Stepwise substitutions in a nanobody modelled against a multiphosphoryl transfer protein

The surface covered by the binder was a largely helical face, edged by loops, of a multiphosphoryl transfer protein from Lentisphaerota. The sequence used may represent a single domain of that protein.

Target sequence: MSKTTSGIFEIINERGFHARPASLFVQQACVFDSKITVRNEATGDHADGKSLMSLLMLAAARGTKLTIVAEGTDAEEALQFLGEMIAKGFDEE

Starting nanobody (VHH) sequence: EVQLVESGGGLVQAGGSLRLSCVASGIILSESRIAWYRQPPGNERDWVATIILDITVYADSVKGRFTVSRDNAKNTLYLQMNSLEPEDTATYYCWDAGNSIWGQGTLVTVSS

Predicted structure:
Amino acid sequence: MSKTTSGIFEIINERGFHARPASLFVQQACVFDSKITVRNEATGDHADGKSLMSLLMLAAARGTKLTIVAEGTDAEEALQFLGEMIAKGFDEE
Amino acid sequence: EVQLVESGGGLVQAGGSLRLSCVASGIILSESRIAWYRQPPGNERDWVATIILDITVYADSVKGRFTVSRDNAKNTLYLQMNSLEPEDTATYYCWDAGNSIWGQGTLVTVSS
């Protein structure tokens, strides 16, 4: 059954949501069937979570809160996994 | 042929612990997206936990109580369930996302 779920996550790594974190995010988001949407809460801009260029346009710096919305049969799994990546700071300082 | 076989279910009292196993053949678990799901009686299957590579994630309802681990040498996935509650009663399945293959399930009953 398709579900919609969302969560708010804060960018904690020093360099923010630059090319490497964005690439990792896309790589993992594409594993899931769900549609993934990311909103920069500071700017109101939104991005396709499966599009690298879309995510880079968010320009999300350290401290920025992102809302992730997942919609699909694996939405809860996708949200928790992607949220965990952000919570760990993409394993960056 | 891909097969997933769950075991370790049974009757346990609330507050107790149980460890489930999922033995895989035909796939390599360390290279797979493998999840635990559960189906409470009369309800839909709910996602419980997933492991991809070395990253584990959990549904909010089980976070802090359940732990997923993998033994690569035995190609076996484990679900350690602690502080069990009656609402954890369900048939537990492992699922391989890549091939859309479910195991047969193992029943866990938590009595109050």

All structures and effects on binding were computed by a predictive model, and none was measured. Residues were numbered sequentially along each chain, without an antibody numbering scheme. Each step was made on, and compared with, the current lead, meaning the best design up to that point. The first lead was the starting nanobody, which could not be placed on the target with confidence.

Step 1. Histidine in place of Arg33, in the binder's CDR1, was predicted to be deleterious. The substitution exchanged a long, positively charged side chain for a shorter, mostly neutral ring. Neither design adopted a reliable pose, so no particular contact could account for the difference. Arginine was retained.

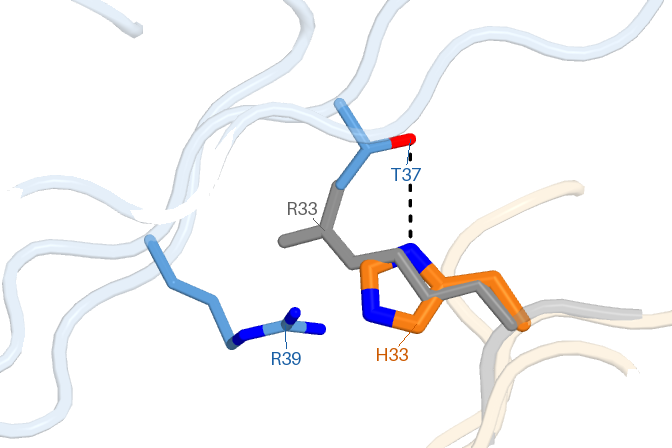
Histidine (orange) in place of Arg33 (gray), with the old binder laid onto the new pose and target residues Thr37 and Arg39 in blue. Dashes in these pictures mark polar contacts in a single prediction; only those that persist from model to model count as bonds in the text.

Step 2. With isoleucine in place of Thr50, in CDR2, the predicted effect was negative. Isoleucine kept the branched shape of threonine but added bulk and removed the hydroxyl group. The binder's placement remained uncertain, leaving the cause open, and the starting design stayed the current lead.

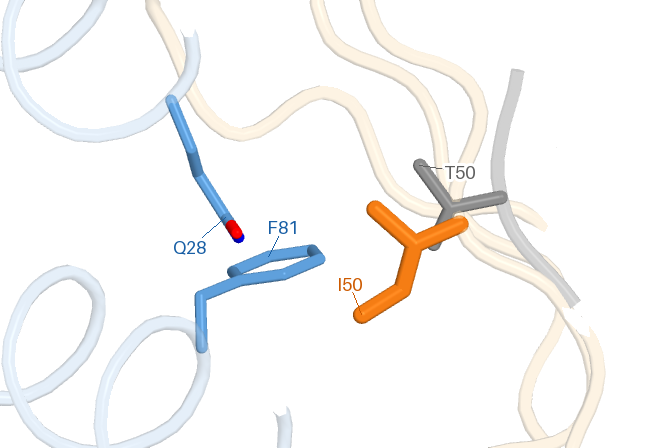
Isoleucine in place of Thr50, with the old binder laid onto the new pose, shown with target Gln28 and Phe81.

Step 3. Leucine in place of Ile52, also in CDR2, was computed to be favorable. A credible pose emerged, in which Leu52 rested against target Phe81. The two side chains are isomers, but leucine branches one carbon farther from the backbone, which may have let it fit more closely against the aromatic ring. This variant became the current lead.

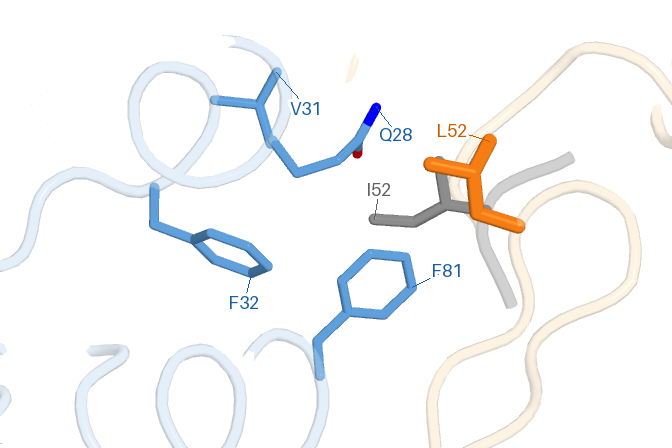
Leucine in place of Ile52, shown with target Gln28, Val31, Phe32 and Phe81.

Step 4. Arginine in place of Gly98, in CDR3, was predicted to be beneficial. Neither residue made a persistent contact with the target, although binder Arg33 gained a salt bridge to target Asp74. The effect was presumably indirect, arising from a change in loop conformation or from added positive charge opposite an acidic surface. Arg98 was carried forward.

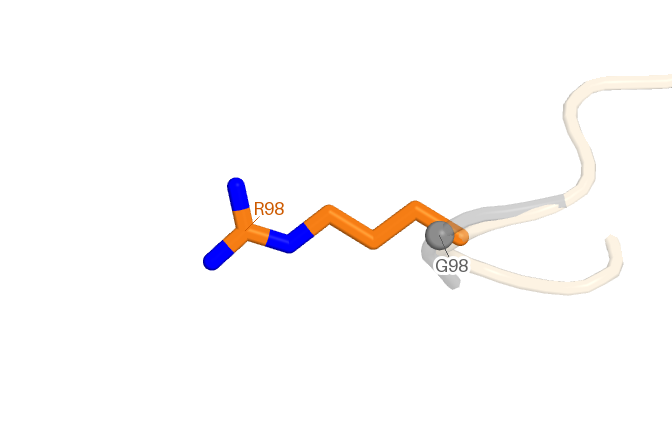
Arginine in place of Gly98, with no target residue close enough to be drawn.

Step 5. Valine in place of Ile34, in CDR1, was predicted to be neutral. The position had no stable contact with the target before or after, and the removal of one methyl group was apparently tolerated. The current lead kept isoleucine.

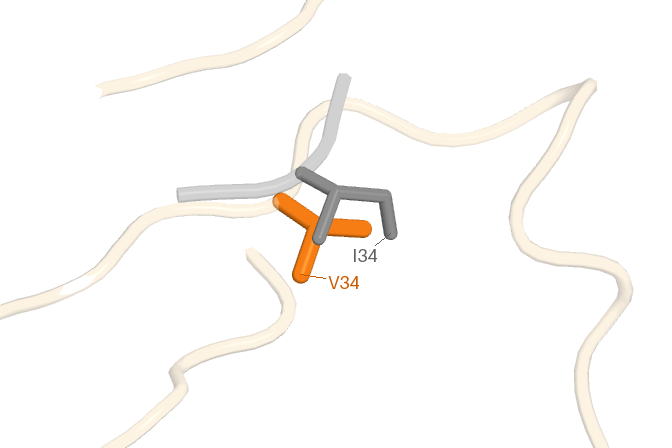
Valine in place of Ile34, with no target residue within drawing range.

Step 6. For tyrosine in place of Arg33, the predicted effect was strongly negative. In the current lead, the arginine formed salt bridges with target Asp74 and Glu77, donated a hydrogen bond to the backbone of Val31 and lay against Phe32. With tyrosine, the binder could no longer be positioned reliably. A rigid, uncharged ring probably could not replace a side chain that offered both a flexible nonpolar stem and a positive tip. Arg33 was kept.

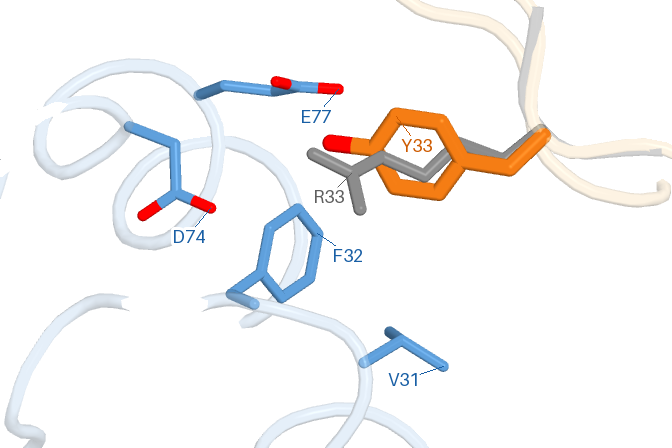
Tyrosine in place of Arg33, with the variant laid onto the earlier design's pose, shown with target Val31, Phe32, Asp74 and Glu77.

Step 7. Tyrosine in place of Ala35, in CDR1, was computed to be highly unfavorable. The alanine had made no lasting contact with the target, yet the variant lost its well-defined pose. The much larger side chain may have crowded the interface or displaced neighboring binder residues. The substitution was discarded.

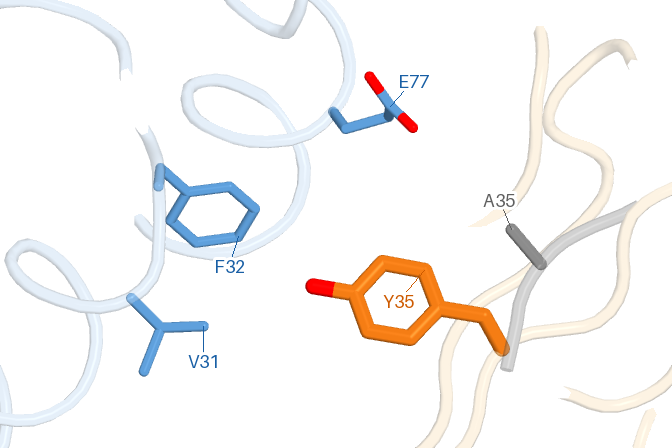
Tyrosine in place of Ala35, shown with target Val31, Phe32 and Glu77.

Step 8. Valine in place of Leu53, in CDR2, was predicted to be strongly deleterious. Leucine had packed against target Gln28, whereas the shorter valine made no consistent contact. Binder Thr50 gained packing with target Phe81, but binder Ile55 left target Glu84, and binder Asp60 moved away from the like charge of target Glu76. These changes suggested that the binder shifted once position 53 could no longer reach Gln28. Leucine was retained.

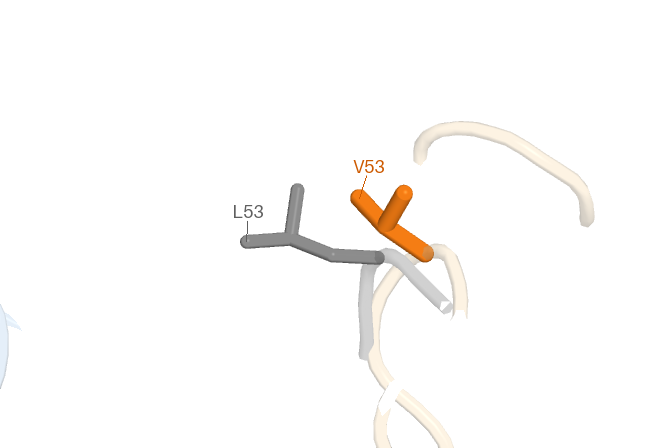
Valine in place of Leu53, with the old binder laid onto the new pose and no target residue near enough to be drawn.

Step 9. Phenylalanine in place of Arg33 had a large negative predicted effect. No dependable pose remained, so the arginine's contacts with target Val31, Phe32, Asp74 and Glu77 had no identifiable replacement. Together with histidine and tyrosine, this result suggested that a ring was a poor substitute for a long cationic side chain here, whether or not it carried a polar group. The current lead was unchanged.

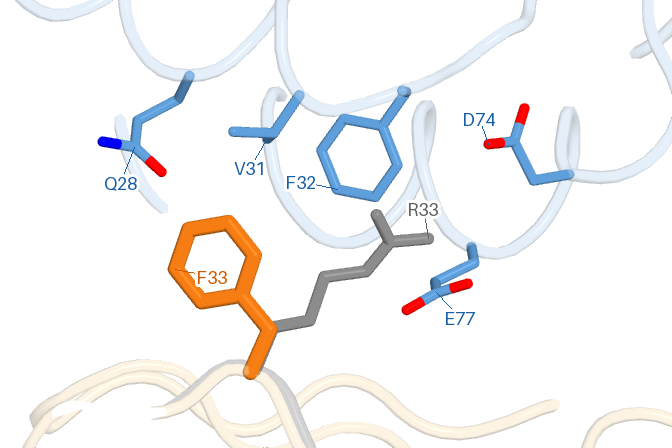
Phenylalanine in place of Arg33, with the variant laid onto the earlier design's pose, shown with target Gln28, Val31, Phe32, Asp74 and Glu77.

Step 10. Isoleucine in place of Thr56, in CDR2, was computed to be unfavorable. Neither side chain engaged the target steadily. The salt bridge between binder Arg33 and target Asp74 disappeared, but the contacts did not reveal why, or whether that loss caused the decline. Thr56 was kept.

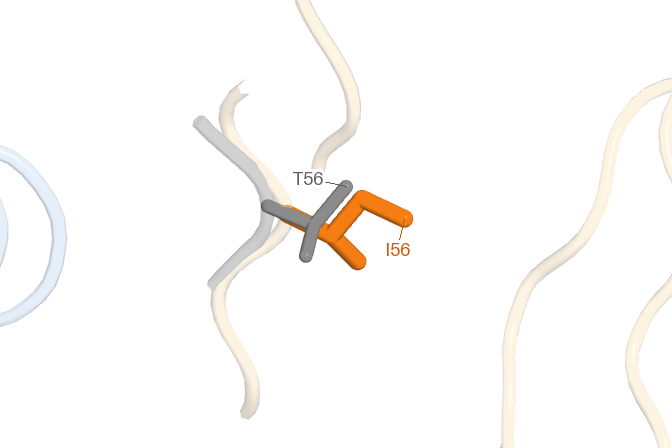
Isoleucine in place of Thr56, with no target residue close enough to be drawn.

Step 11. Glycine in place of Leu52 was predicted to be severely deleterious. The substitution removed the side chain that had covered target Phe81, and the binder's placement became uncertain. Both the lost hydrophobic surface and the greater flexibility of CDR2 could have contributed. Leucine remained in the current lead.

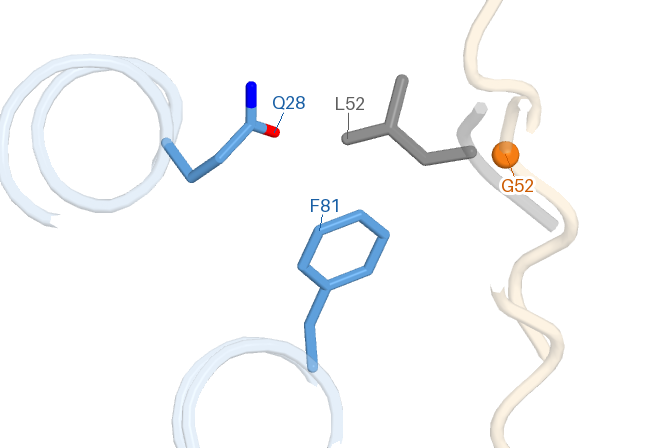
Glycine in place of Leu52, shown with target Gln28 and Phe81.

Step 12. With serine in place of Glu31, in the binder's CDR1, the predicted effect was positive. Neither residue held a contact with the target, so the interface offered no direct explanation. Removing a negative charge may have eased long-range repulsion from the acidic target surface. The variant became the current lead.

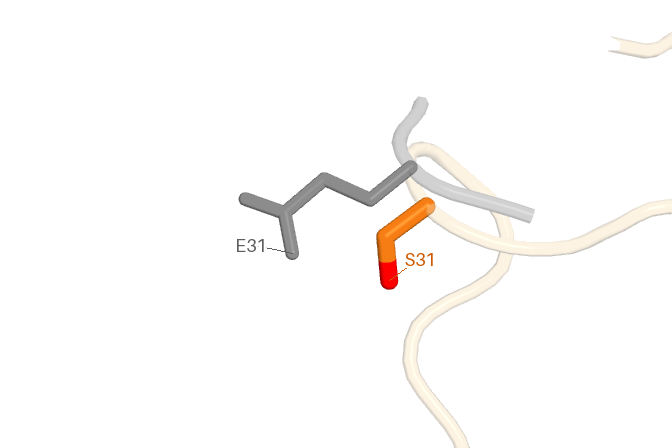
Serine in place of Glu31, with no target residue within drawing range.

Step 13. Isoleucine in place of Leu52, a return to the starting residue, was computed to be highly unfavorable. Isoleucine still touched target Phe81, but binder Ile55 lost its packing against target Glu84. Binder Asp60 also drew away from target Glu76, giving up a backbone hydrogen bond along with the like-charge approach. As in step 3, branching next to the backbone seemed to suit this position poorly, perhaps because it altered how CDR2 was seated. Leu52 was retained.

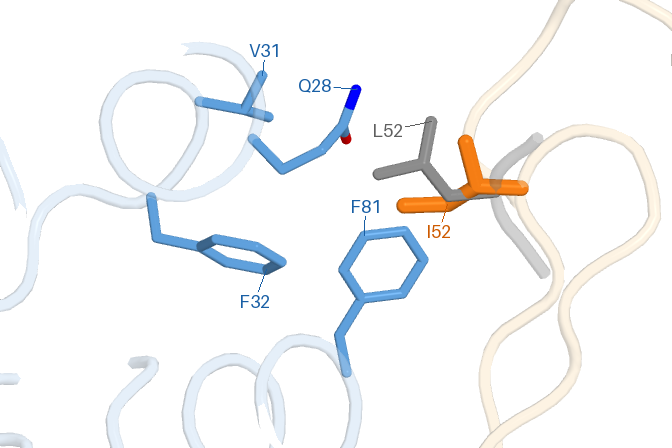
Isoleucine in place of Leu52, shown with target Gln28, Val31, Phe32 and Phe81.

Step 14. Asparagine in place of Thr50 was predicted to be strongly deleterious. Both residues hydrogen bonded to and packed against target Glu77, so the differences lay elsewhere. Binder Asp46 gained a salt bridge to target Lys3, while binder Arg33 lost its packing on target Val31, binder Val57 parted from target Glu84, and the backbone hydrogen bond between binder Asp60 and target Glu76 was broken. The longer amide may have satisfied Glu77 only by displacing the binder. Threonine, smaller than either replacement tried here, was kept.

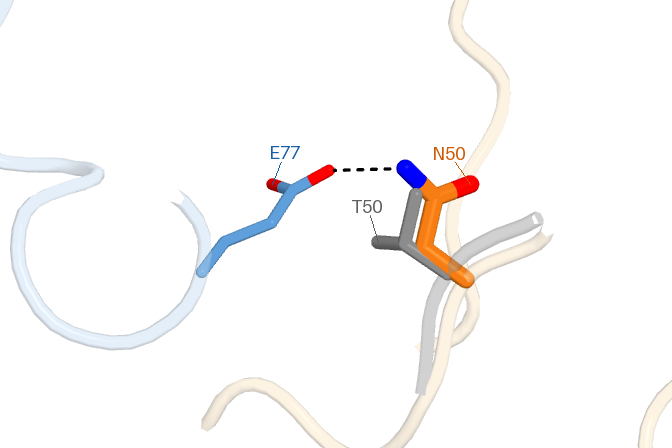
Asparagine in place of Thr50, shown with target Glu77.

Step 15. Tyrosine in place of Leu52 was computed to be favorable. The tyrosine preserved the packing against target Phe81 and extended it to Gln28. Binder Arg33 gained a hydrogen bond to target Gln28 but lost its hydrogen bond to the Val31 backbone, its packing on Phe32 and its salt bridge to Asp74. Binder Asp54 also came near the like charge of target Asp91. The broader coverage provided by the aromatic ring probably outweighed these costs, and Tyr52 was carried forward.

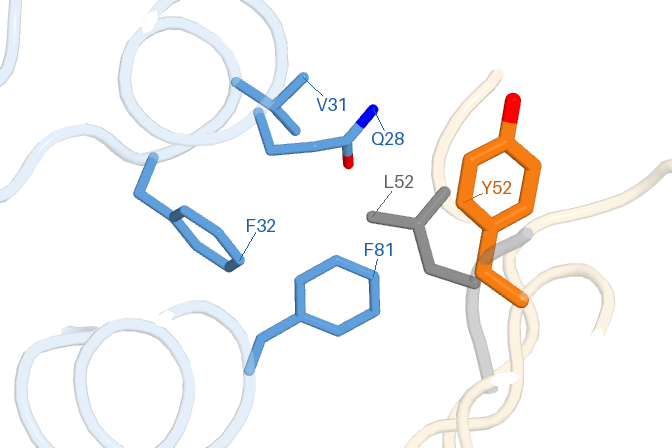
Tyrosine in place of Leu52, shown with target Gln28, Val31, Phe32 and Phe81.

Step 16. Glutamate in place of Ser30 and valine in place of Ile34, both in CDR1, together with glycine in place of Ala97, in CDR3, were predicted to be beneficial. None of these positions contacted the target persistently, before or after. Binder Arg33 regained its packing on target Phe32 and formed a salt bridge with Glu77, while Tyr52 replaced it as the hydrogen-bonding partner of target Gln28. Binder Asp54 moved away from target Asp91, and binder Ile55 lost contact with target Lys88. The gain appeared indirect and could not be assigned to one substitution, although Val34 alone had been neutral in an earlier lead. All three were retained.

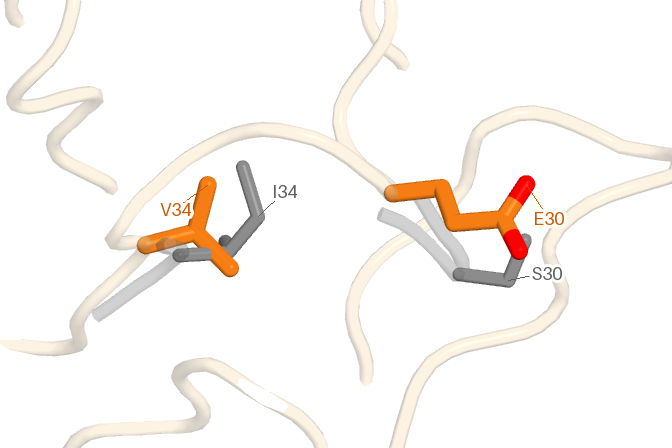
Glutamate in place of Ser30 and valine in place of Ile34, with no target residue close enough to be drawn.

The design from step 16 was the best overall. It carried Glu30, Ser31, Val34, Tyr52, Gly97 and Arg98, had a confidently modelled interface, and was predicted to bind far better than the starting nanobody.

Final sequence: EVQLVESGGGLVQAGGSLRLSCVASGIILESSRVAWYRQPPGNERDWVATIYLDITVYADSVKGRFTVSRDNAKNTLYLQMNSLEPEDTATYYCWDGRNSIWGQGTLVTVSS

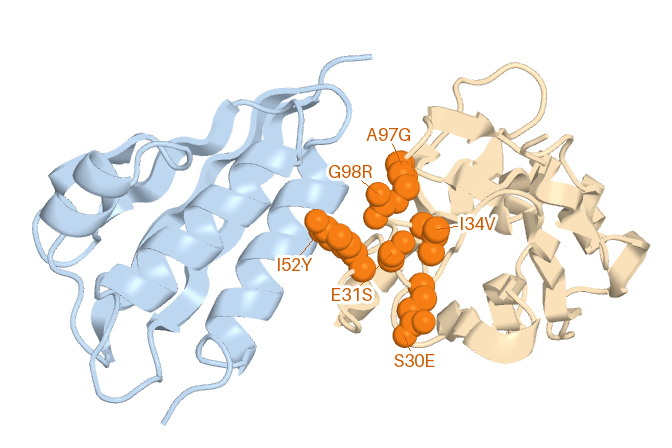
The whole final complex, with the target in pale blue, the binder in pale orange and the side chains that differ from the start as orange spheres.

Overall, the predictions favored a binder that covered target Phe81 and Gln28 with CDR2 and met the neighboring acidic residues with a positive charge. Position 52 called for a sizeable side chain without branching next to the backbone, and did best with tyrosine, which packed on both residues and hydrogen bonded to Gln28. Position 53 favored the reach of leucine toward Gln28. Position 33 favored arginine, which in the final model packed against target Val31 and Phe32 and paired with Glu77, and position 50 favored the compact hydroxyl side chain of threonine, also bonded to Glu77.

Other binder residues completed the modelled interface but were not varied. Ile55 and Val57 lay against target Phe81 and Glu84, with Val57 also reaching Gln80, and framework Trp47 covered target Glu76, Glu77 and Gln80. Framework Glu44, Asp60 and Lys63 hydrogen bonded to target Met1, Glu76 and Gln80, respectively, although Asp60 sat close to a like charge in doing so.

The predictions disfavored rings at position 33, tyrosine's bulk at 35, isoleucine or asparagine at 50, glycine or isoleucine at 52, the shorter valine at 53 and isoleucine at 56. They also favored Ser31 and Arg98, which made the binder less negative without steadily touching the target, although the glutamate accepted in step 16 showed that net charge was not a sufficient guide.